Researcher: The binder covers a short helix and the extended tail near the C-terminus of an Rrf2 family transcriptional regulator from Neisseriales, along with a loop from earlier in that chain.

The target sequence is: MRLNVFTDYCLRTLIYVAVQEGGIVTRSEIAHAYGISDNHLMKVVNFLSRHGFLETLRGKGGGMRLAVPAEQIMVGRLVRLSEADSPMVECFDPTHSMCSIDGICRLRGVLSEAMAAFYSVLDRYCLAQLVLNPVELNAVFHVALPERHRPS

The starting design, a 92-residue minibinder, is: NEAEENRHTQRVAPYLMRRYRRKMARQLKEEIAEDTAGASGGEAARIRRRLTREFRQQIDAFAGQVVDKVRVQVRKAMRIEEERRGGRRRNQ

Computed backbone of the complex, before any changes:
Amino acid sequence: MRLNVFTDYCLRTLIYVAVQEGGIVTRSEIAHAYGISDNHLMKVVNFLSRHGFLETLRGKGGGMRLAVPAEQIMVGRLVRLSEADSPMVECFDPTHSMCSIDGICRLRGVLSEAMAAFYSVLDRYCLAQLVLNPVELNAVFHVALPERHRPS
Amino acid sequence: NEAEENRHTQRVAPYLMRRYRRKMARQLKEEIAEDTAGASGGEAARIRRRLTREFRQQIDAFAGQVVDKVRVQVRKAMRIEEERRGGRRRNQ
């Protein structure tokens, strides 16, 4: 079982924004902090804004902040939304299921229980609980890693 | 306080060194591939050795700086946190 890269970027983006405590954050800052392409972040920010996690500010360069307090952003809800079009196993995907016993399959029941347990753990955590180490997170985000210096 | 600053620094600095080494290793592979394209076996070997040496020197230079760079950012972040704690207690 694996989370898609998009979900990972959604979580990382929200963590970065939450650590700034309501300050205005740019896509460039997040791209730099995590080494994520600007194109991937554009999709992530649009998704998070559409679902009410971020609000974006008009203008050149763009800016964003949390749309709701970090305490109200539940990890399980976020992951359900970001994984909604990507079933983790084929037998949960009605468009790709090739299971000949789909209607009576006990394996599907066992996997459904496992997925419920996975989300039950995530539902116990909010975004605020992921950023309890803001000193270390901000230090990591803001130490410049030197670029490769090629002698010409 | 200074003890807390040191604890944060000791946790962050090794993490950033590991991340930097991984970044440099990826870039070294890319530069070797780029610079050895079309090169003879002898020339390719010389290029690889030179690039590896250059990257090692750059990694060692950052290793000599990383603790101080982290401490600066830890101090800044600790001041922000102190302001946040003070403001949070008063926002009730």
């Amino acid at each position: 079982m694996r989370l898609n890269v998009f979900t990972d970027y959604c979580l990382r983006t929200l963590i970065y924004v939450a650590v700034q405590e309501g300050g205005i954050v740019t896509r460039s800052e997040i791209a730099h902090a995590y080494g994520i392409s600007d194109n991937h972040l554009m999709k992530v920010v649009n998704f998070l804004s559409r679902h009410g996690f971020l609000e974006t500010l008009r203008g050149k360069g763009g800016g964003m902040r949390l749309a709701v307090p970090a305490e109200q952003i539940m990890v399980g809800r976020l992951v359900r939304l970001s994984e909604a079009d990507s079933p983790m196993v084929e037998c949960f995907d009605p468009t790709h299921s090739m299971c000949s016993i789909d209607g009576i399959c006990r394996l599907r029941g066992v996997l459904s229980e496992a997925m419920a347990a996975f989300y039950s753990v995530l539902d116990r955590y909010c975004l605020a609980q992921l950023v309890l180490n803001p000193v270390e997170l901000n230090a990591v985000f803001h130490v410049a890693l030197p670029e490769r210096h090629r002698p010409s | 306080n200074e003890a807390e600053e040191n604890r944060h620094t000791q946790r962050v600095a090794p993490y950033l060194m590991r991340r930097y080494r991984r970044k440099m290793a990826r870039q070294l592979k890319e530069e070797i591939a780029e610079d050895t394209a079309g090169a003879s076996g002898g020339e390719a070997a010389r290029i690889r050795r030179r690039l590896t040496r250059e990257f090692r020197q750059q990694i060692d230079a950052f290793a000599g700086q990383v603790v101080d760079k982290v401490r600066v950012q830890v101090r800044k972040a600790m001041r922000i946190e102190e302001e946040r704690r003070g403001g949070r207690r008063r926002n009730q």

Modeller: The binding effects discussed here, like the structures behind them, are computed rather than measured. The binder's two helices meet a largely nonpolar stretch of the target from P134 to P146, then the charged E147, R148 and R150.

Researcher: The first trial is K23W. In the binder's first helix, K23 forms a salt bridge with target E147. What happens?

Modeller: The design ranks about the same. W23 rests against E147, and binder L16 loses touch with target V140. The salt bridge seems replaceable. Only swaps that rank higher are carried forward, so the start remains the working design.

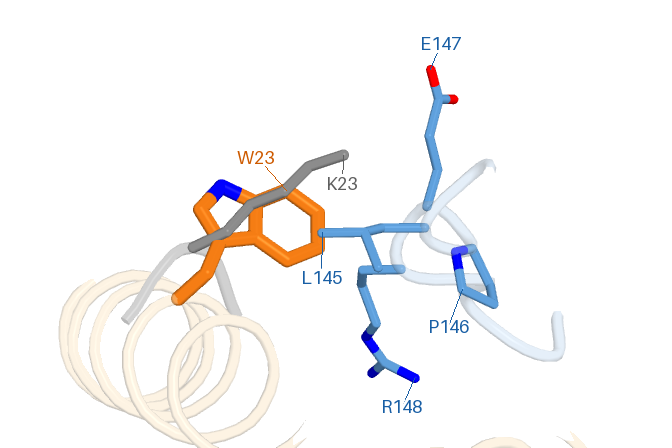
Close-up of K23W, with the old side chain in gray, the new one in orange and target residues L145 to R148 in blue. Throughout, dashed lines are the polar contacts of just the one model drawn; the description keeps to bonds found in a majority of the models.

Researcher: What about Y20E? Binder Y20 lies against target L145 and P146 and hydrogen-bonds to the P146 backbone.

Modeller: That is expected to reduce affinity. E20 contacts target A144 and L145 and bonds to the L145 backbone, but P146 loses both this position and binder F62. New hydrogen bonds from binder R19 do not make up the difference. A charged side chain probably covers this nonpolar patch less well than a ring.

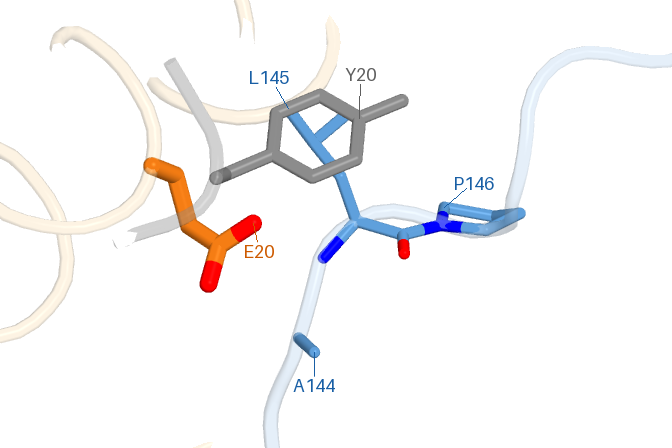
Y20E beside target A144, L145 and P146.

Researcher: Next is E31T+Q58R. Binder E31 forms salt bridges with target R148 and R150, while Q58, in the second helix, hydrogen-bonds to the backbone of target H149.

Modeller: Predicted binding is essentially unchanged. T31 only grazes the arginines, and R58 lies along R148 and H149. A loss and a gain may cancel, or neither may matter much.

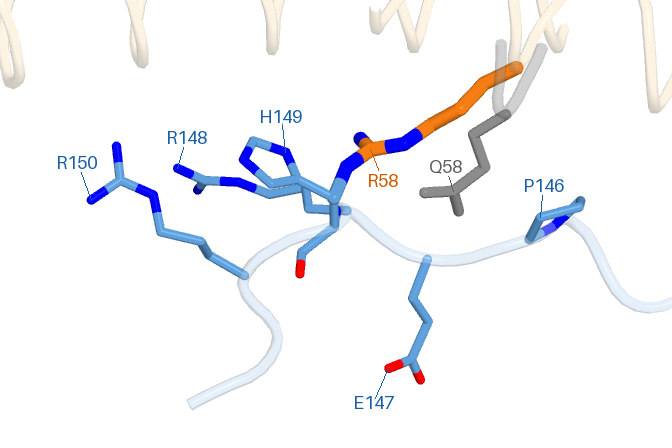
Q58R with the target tail from P146 to R150.

Researcher: And L16F+E34K? Binder L16 sits against target V140 and V143, and E34 just brushes target R150.

Modeller: This pair is far less likely to bind, by the model. F16 extends to target L145, and K34 has no lasting contact. Binder V12 loses target A139, Y20 loses its bond to P146, and E81 loses P134. The larger ring may disturb the fit, although the charge reversal could contribute.

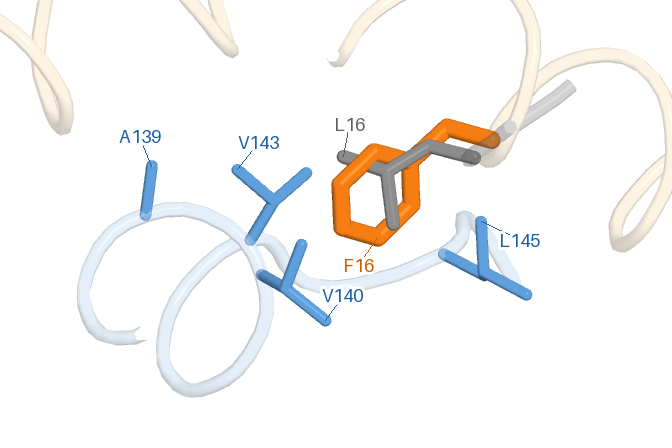
L16F among target A139, V140, V143 and L145.

Researcher: How does V12F+K23N fare? Binder V12 nestles among target E136, A139 and V140, and K23 pairs with target E147.

Modeller: It ranks much lower. The binder cannot be placed reliably, so there are no new contacts to interpret. Since position 23 tolerates tryptophan, crowding by F12 is a reasonable suspicion, but neither swap is tested alone.

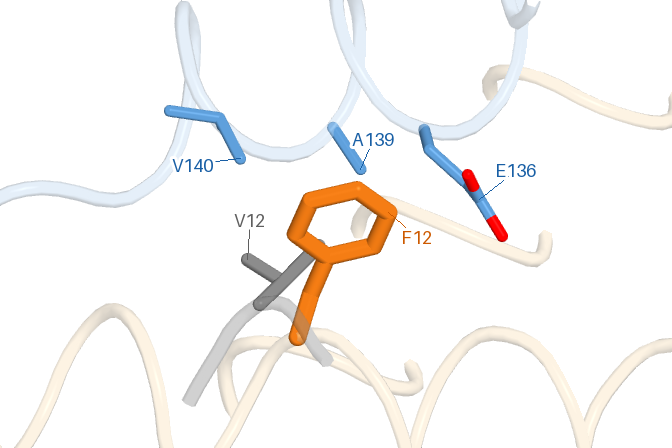
V12F with target E136, A139 and V140.

Researcher: Q73S shortens a second-helix residue that touches target A139, H142 and V143. Does that matter?

Modeller: The score hardly moves. S73 stays against A139 and hydrogen-bonds to its backbone, which perhaps offsets the shorter reach.

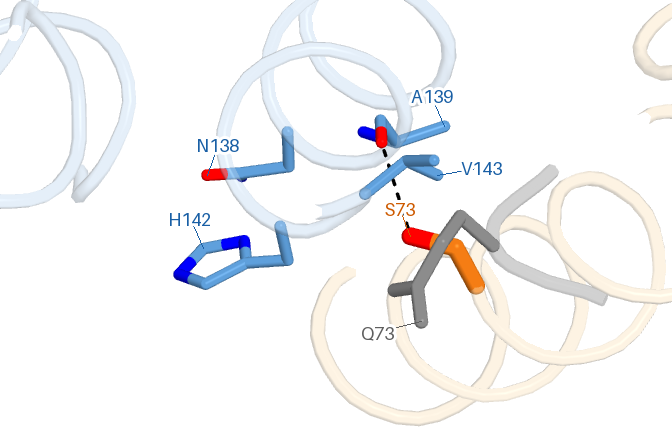
Q73S near target N138, A139, H142 and V143.

Researcher: Then comes L16F+Q27M. Binder L16 meets target V140 and V143, and Q27 leans on target R148.

Modeller: The combination is predicted to diminish binding. M27 keeps the R148 contact and F16 again reaches target L145. The same contacts with target A139, P146 and P134 disappear as with L16F+E34K, which suggests the shared phenylalanine is responsible.

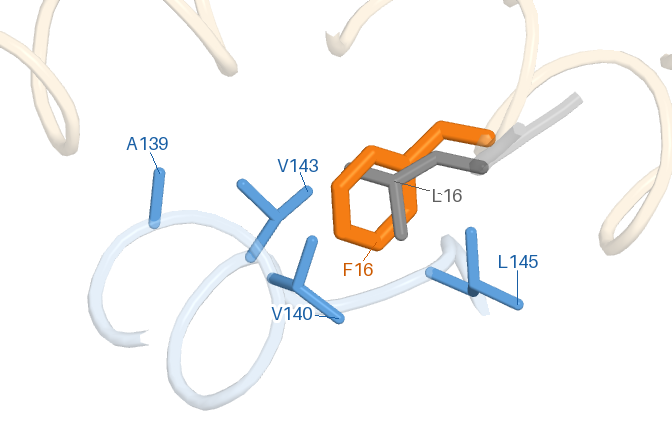
L16F, from the pair with Q27M, facing target A139, V140, V143 and L145.

Researcher: What of H8Y? Early in the first helix, H8 touches target V135 and E136 and hydrogen-bonds to the latter.

Modeller: It ranks level with the working design. Y8 keeps both neighbours without the hydrogen bond, so that bond appears dispensable.

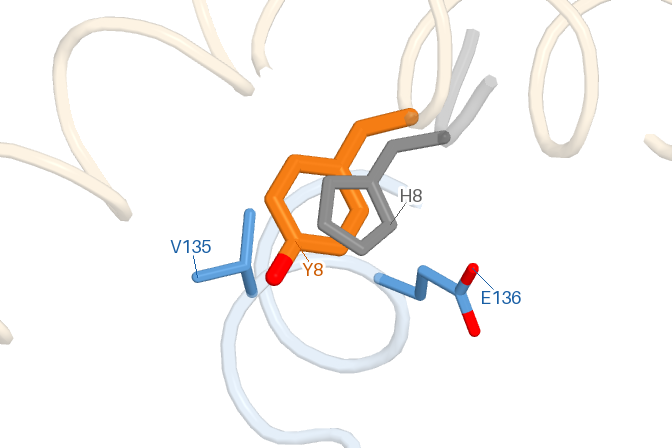
H8Y next to target V135 and E136.

Researcher: One helical turn along, R11 forms a salt bridge with target E136. What does R11Y do?

Modeller: Expected affinity stays about where it is. The tyrosine still lies against E136, with no charge pairing. Salt bridges open to water often contribute little, which may be the case here.

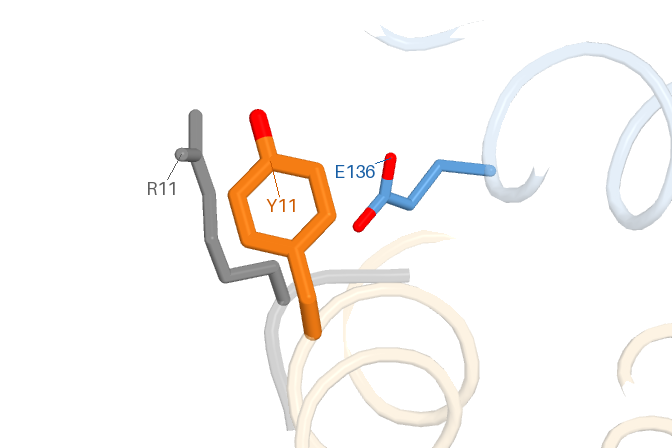
R11Y alongside target E136.

Researcher: D35W replaces a binder aspartate that pairs with target R150. What is the outcome?

Modeller: The design is about as likely to bind, by the model. W35 finds no stable partner on the target, while binder E34 takes up a salt bridge with R150. The neighbouring acid plausibly stands in for the missing one.

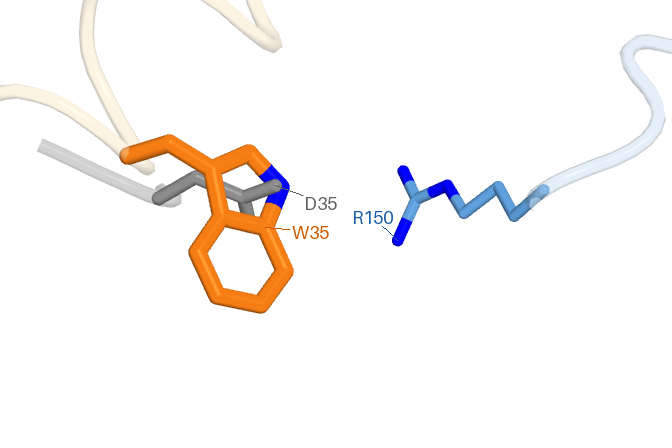
D35W and target R150.

Researcher: And Y15R, where the binder's tyrosine rests on target V140?

Modeller: There is no clear change in rank. R15 makes no persistent target contact, and binder Q58 gains a hydrogen bond to target R148. The ring at position 15 does not seem essential.

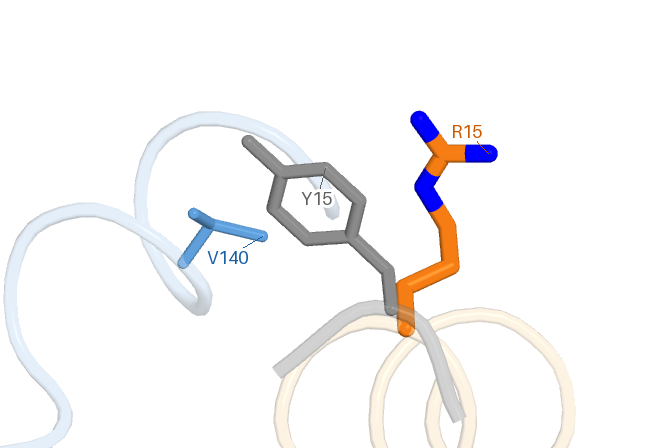
Y15R shown with target V140.

Researcher: In the second helix, K69 only skims target V143. How about K69I?

Modeller: Predicted binding holds steady. I69 settles against V143, but binder V12 loses target A139, possibly an even trade of nonpolar contact. The working design is still the starting sequence.

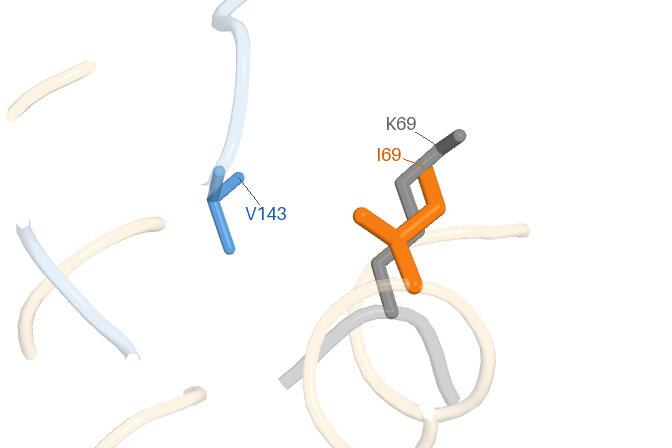
K69I beside target V143.

Researcher: Q58W+A77Y changes two sites in the second helix. Q58 bonds to the backbone of target H149, and A77 touches target V135.

Modeller: This pair is expected to enhance affinity, and it becomes the working design. W58 lies along target P146, E147 and R148. Y77 keeps V135, reaches target N138 and hydrogen-bonds to H142. Nearby contacts shift too, including a new salt bridge from binder E34 to target R150. The rings probably cover surface that the smaller residues leave open, but the credit cannot be divided between them.

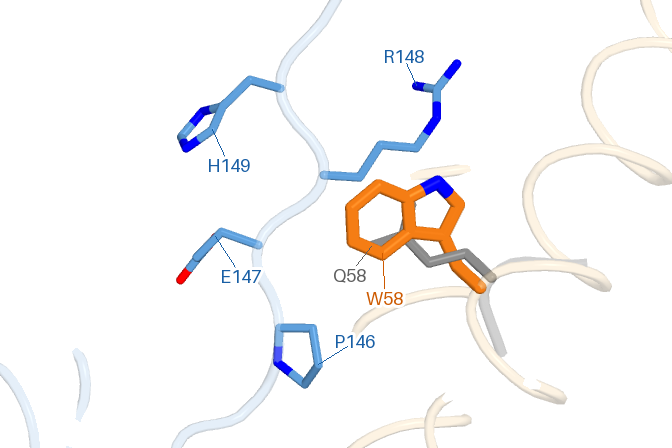
Q58W with target P146, E147, R148 and H149.

Researcher: On that background, the next swap is E81I. Binder E81 contacts target P134 and V135 and sits close to target E21.

Modeller: The result is superior by the score, so I81 joins W58 and Y77 in the working design. It keeps P134 and V135 and also rests against E21. Binder R85 now forms a salt bridge with E21, and R84 reaches target G23. Removing the acid likely relieves repulsion between like charges, while a nonpolar side chain suits the proline and valine.

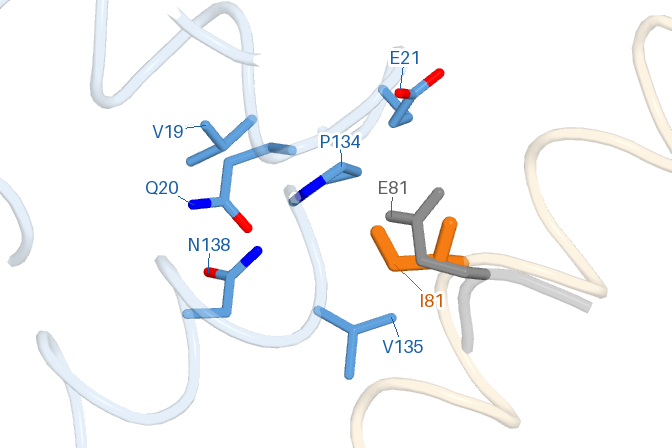
E81I, with the old binder overlaid on the new pose, near target E21, P134 and V135.

Researcher: What about R90G? R90 is in the binder's terminal loop and has no regular contact with the target.

Modeller: The ranking is much the same. G90 makes no regular contact either, so this position probably lies outside the interface.

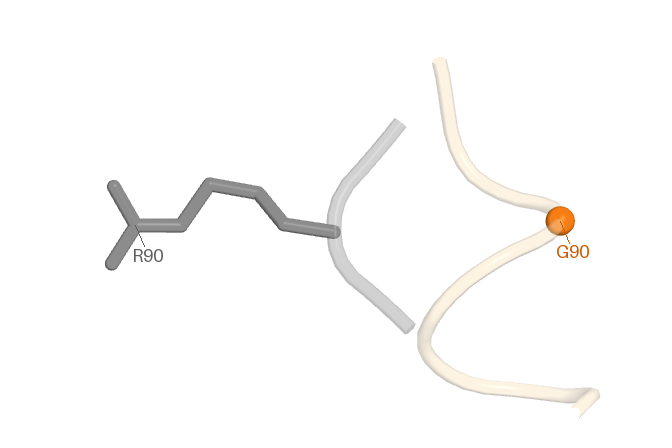
R90G, with the old binder overlaid on the new pose and no target residue near enough to draw.

Researcher: E54Q+F55M alters two neighbours of target R148. Binder E54 forms a salt bridge with it, and F55 lies against it.

Modeller: Little change in affinity is predicted. Q54 is left with a glancing contact, while M55 stays against the arginine. Binder E31 also pairs with R148, which may make the acid at 54 expendable.

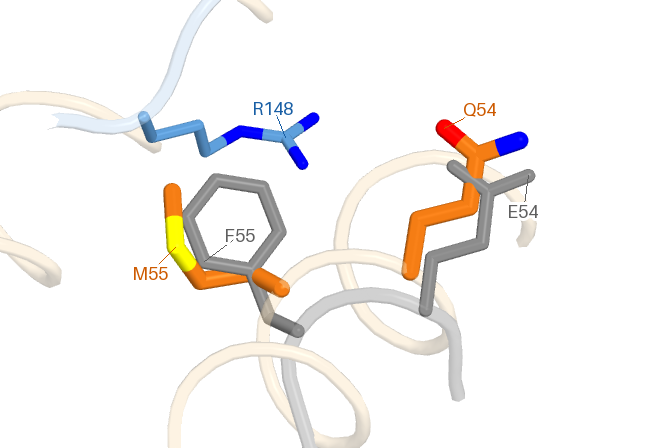
E54Q+F55M around target R148.

Researcher: How does H8Q compare? Binder H8 still touches target V135 and hydrogen-bonds to E136.

Modeller: It is on a par with the working design by the score. Q8 touches both residues without the hydrogen bond, and binder V74 gains contact with V135. As with tyrosine, the position looks tolerant.

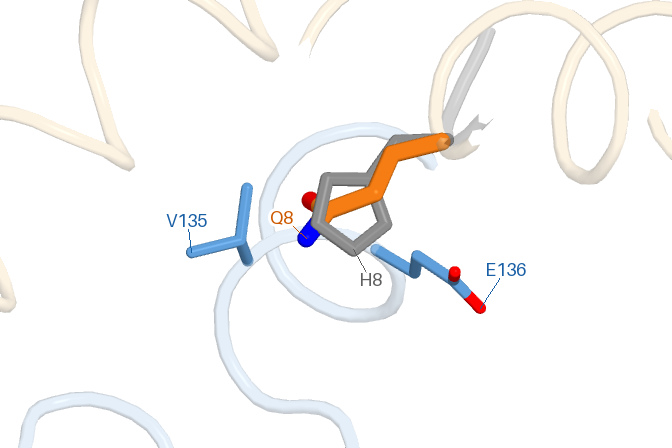
H8Q next to target V135 and E136.

Researcher: And L16F+R85Q? Binder L16 sits against target V140 and V143, and R85 has its salt bridge with target E21.

Modeller: This is predicted to diminish binding sharply. F16 spreads over target A139, V140, V143 and L145, while binder V12 loses A139 and F62 loses L145. Q85 touches E21 without the charge pairing. The ring seems to gain contacts at its neighbours' expense, though the missing salt bridge may add to the cost.

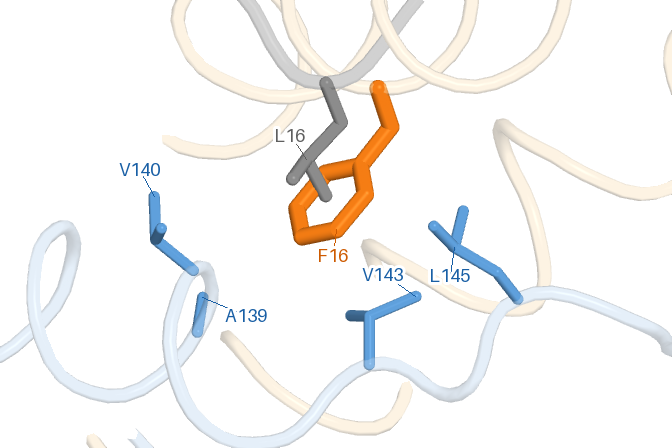
L16F, from the pair with R85Q, among target A139, V140, V143 and L145.

Researcher: Which design is best overall?

Modeller: The one carrying Q58W+A77Y+E81I. It ranks far higher than the start, and its interface is predicted with confidence.

Its sequence is: NEAEENRHTQRVAPYLMRRYRRKMARQLKEEIAEDTAGASGGEAARIRRRLTREFRQWIDAFAGQVVDKVRVQVRKYMRIIEERRGGRRRNQ

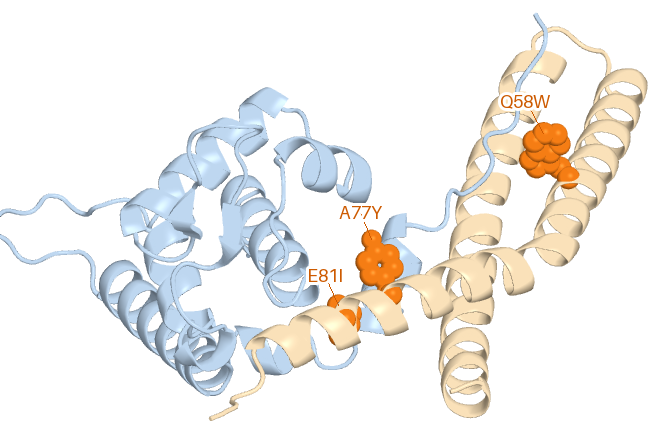
The whole final complex, with the target in pale blue, the binder in pale orange and the side chains that differ from the start as orange spheres.

Researcher: So what does this target want from a binder?

Modeller: The predictions favor compact nonpolar side chains at binder positions 12 and 16, against target A139, V140 and V143, and a tyrosine at 20 that covers L145 and P146 and bonds to the backbone. In the second helix they favor tryptophan at 58 together with tyrosine at 77, the former along target E147 and R148, the latter beside V135, N138 and H142. At 81 they prefer nonpolar isoleucine to an acid, with binder R84, R85 and R88 gathered around target E21.

Binder acids at 31, 34, 35 and 54 complement target R148 and R150, but the group appears able to spare a member. Positions 8, 11, 15, 23, 69, 73 and 90 accept the single swaps tried with no clear predicted gain or loss.

The predictions argue against glutamate at 20 and against phenylalanine at 12 or 16. Those phenylalanines appear only alongside other swaps, so the case is tentative for 12 and firmer for 16, where every pairing ranks lower. Added bulk seems to pay only where it leaves the close fit along the target's nonpolar stretch intact.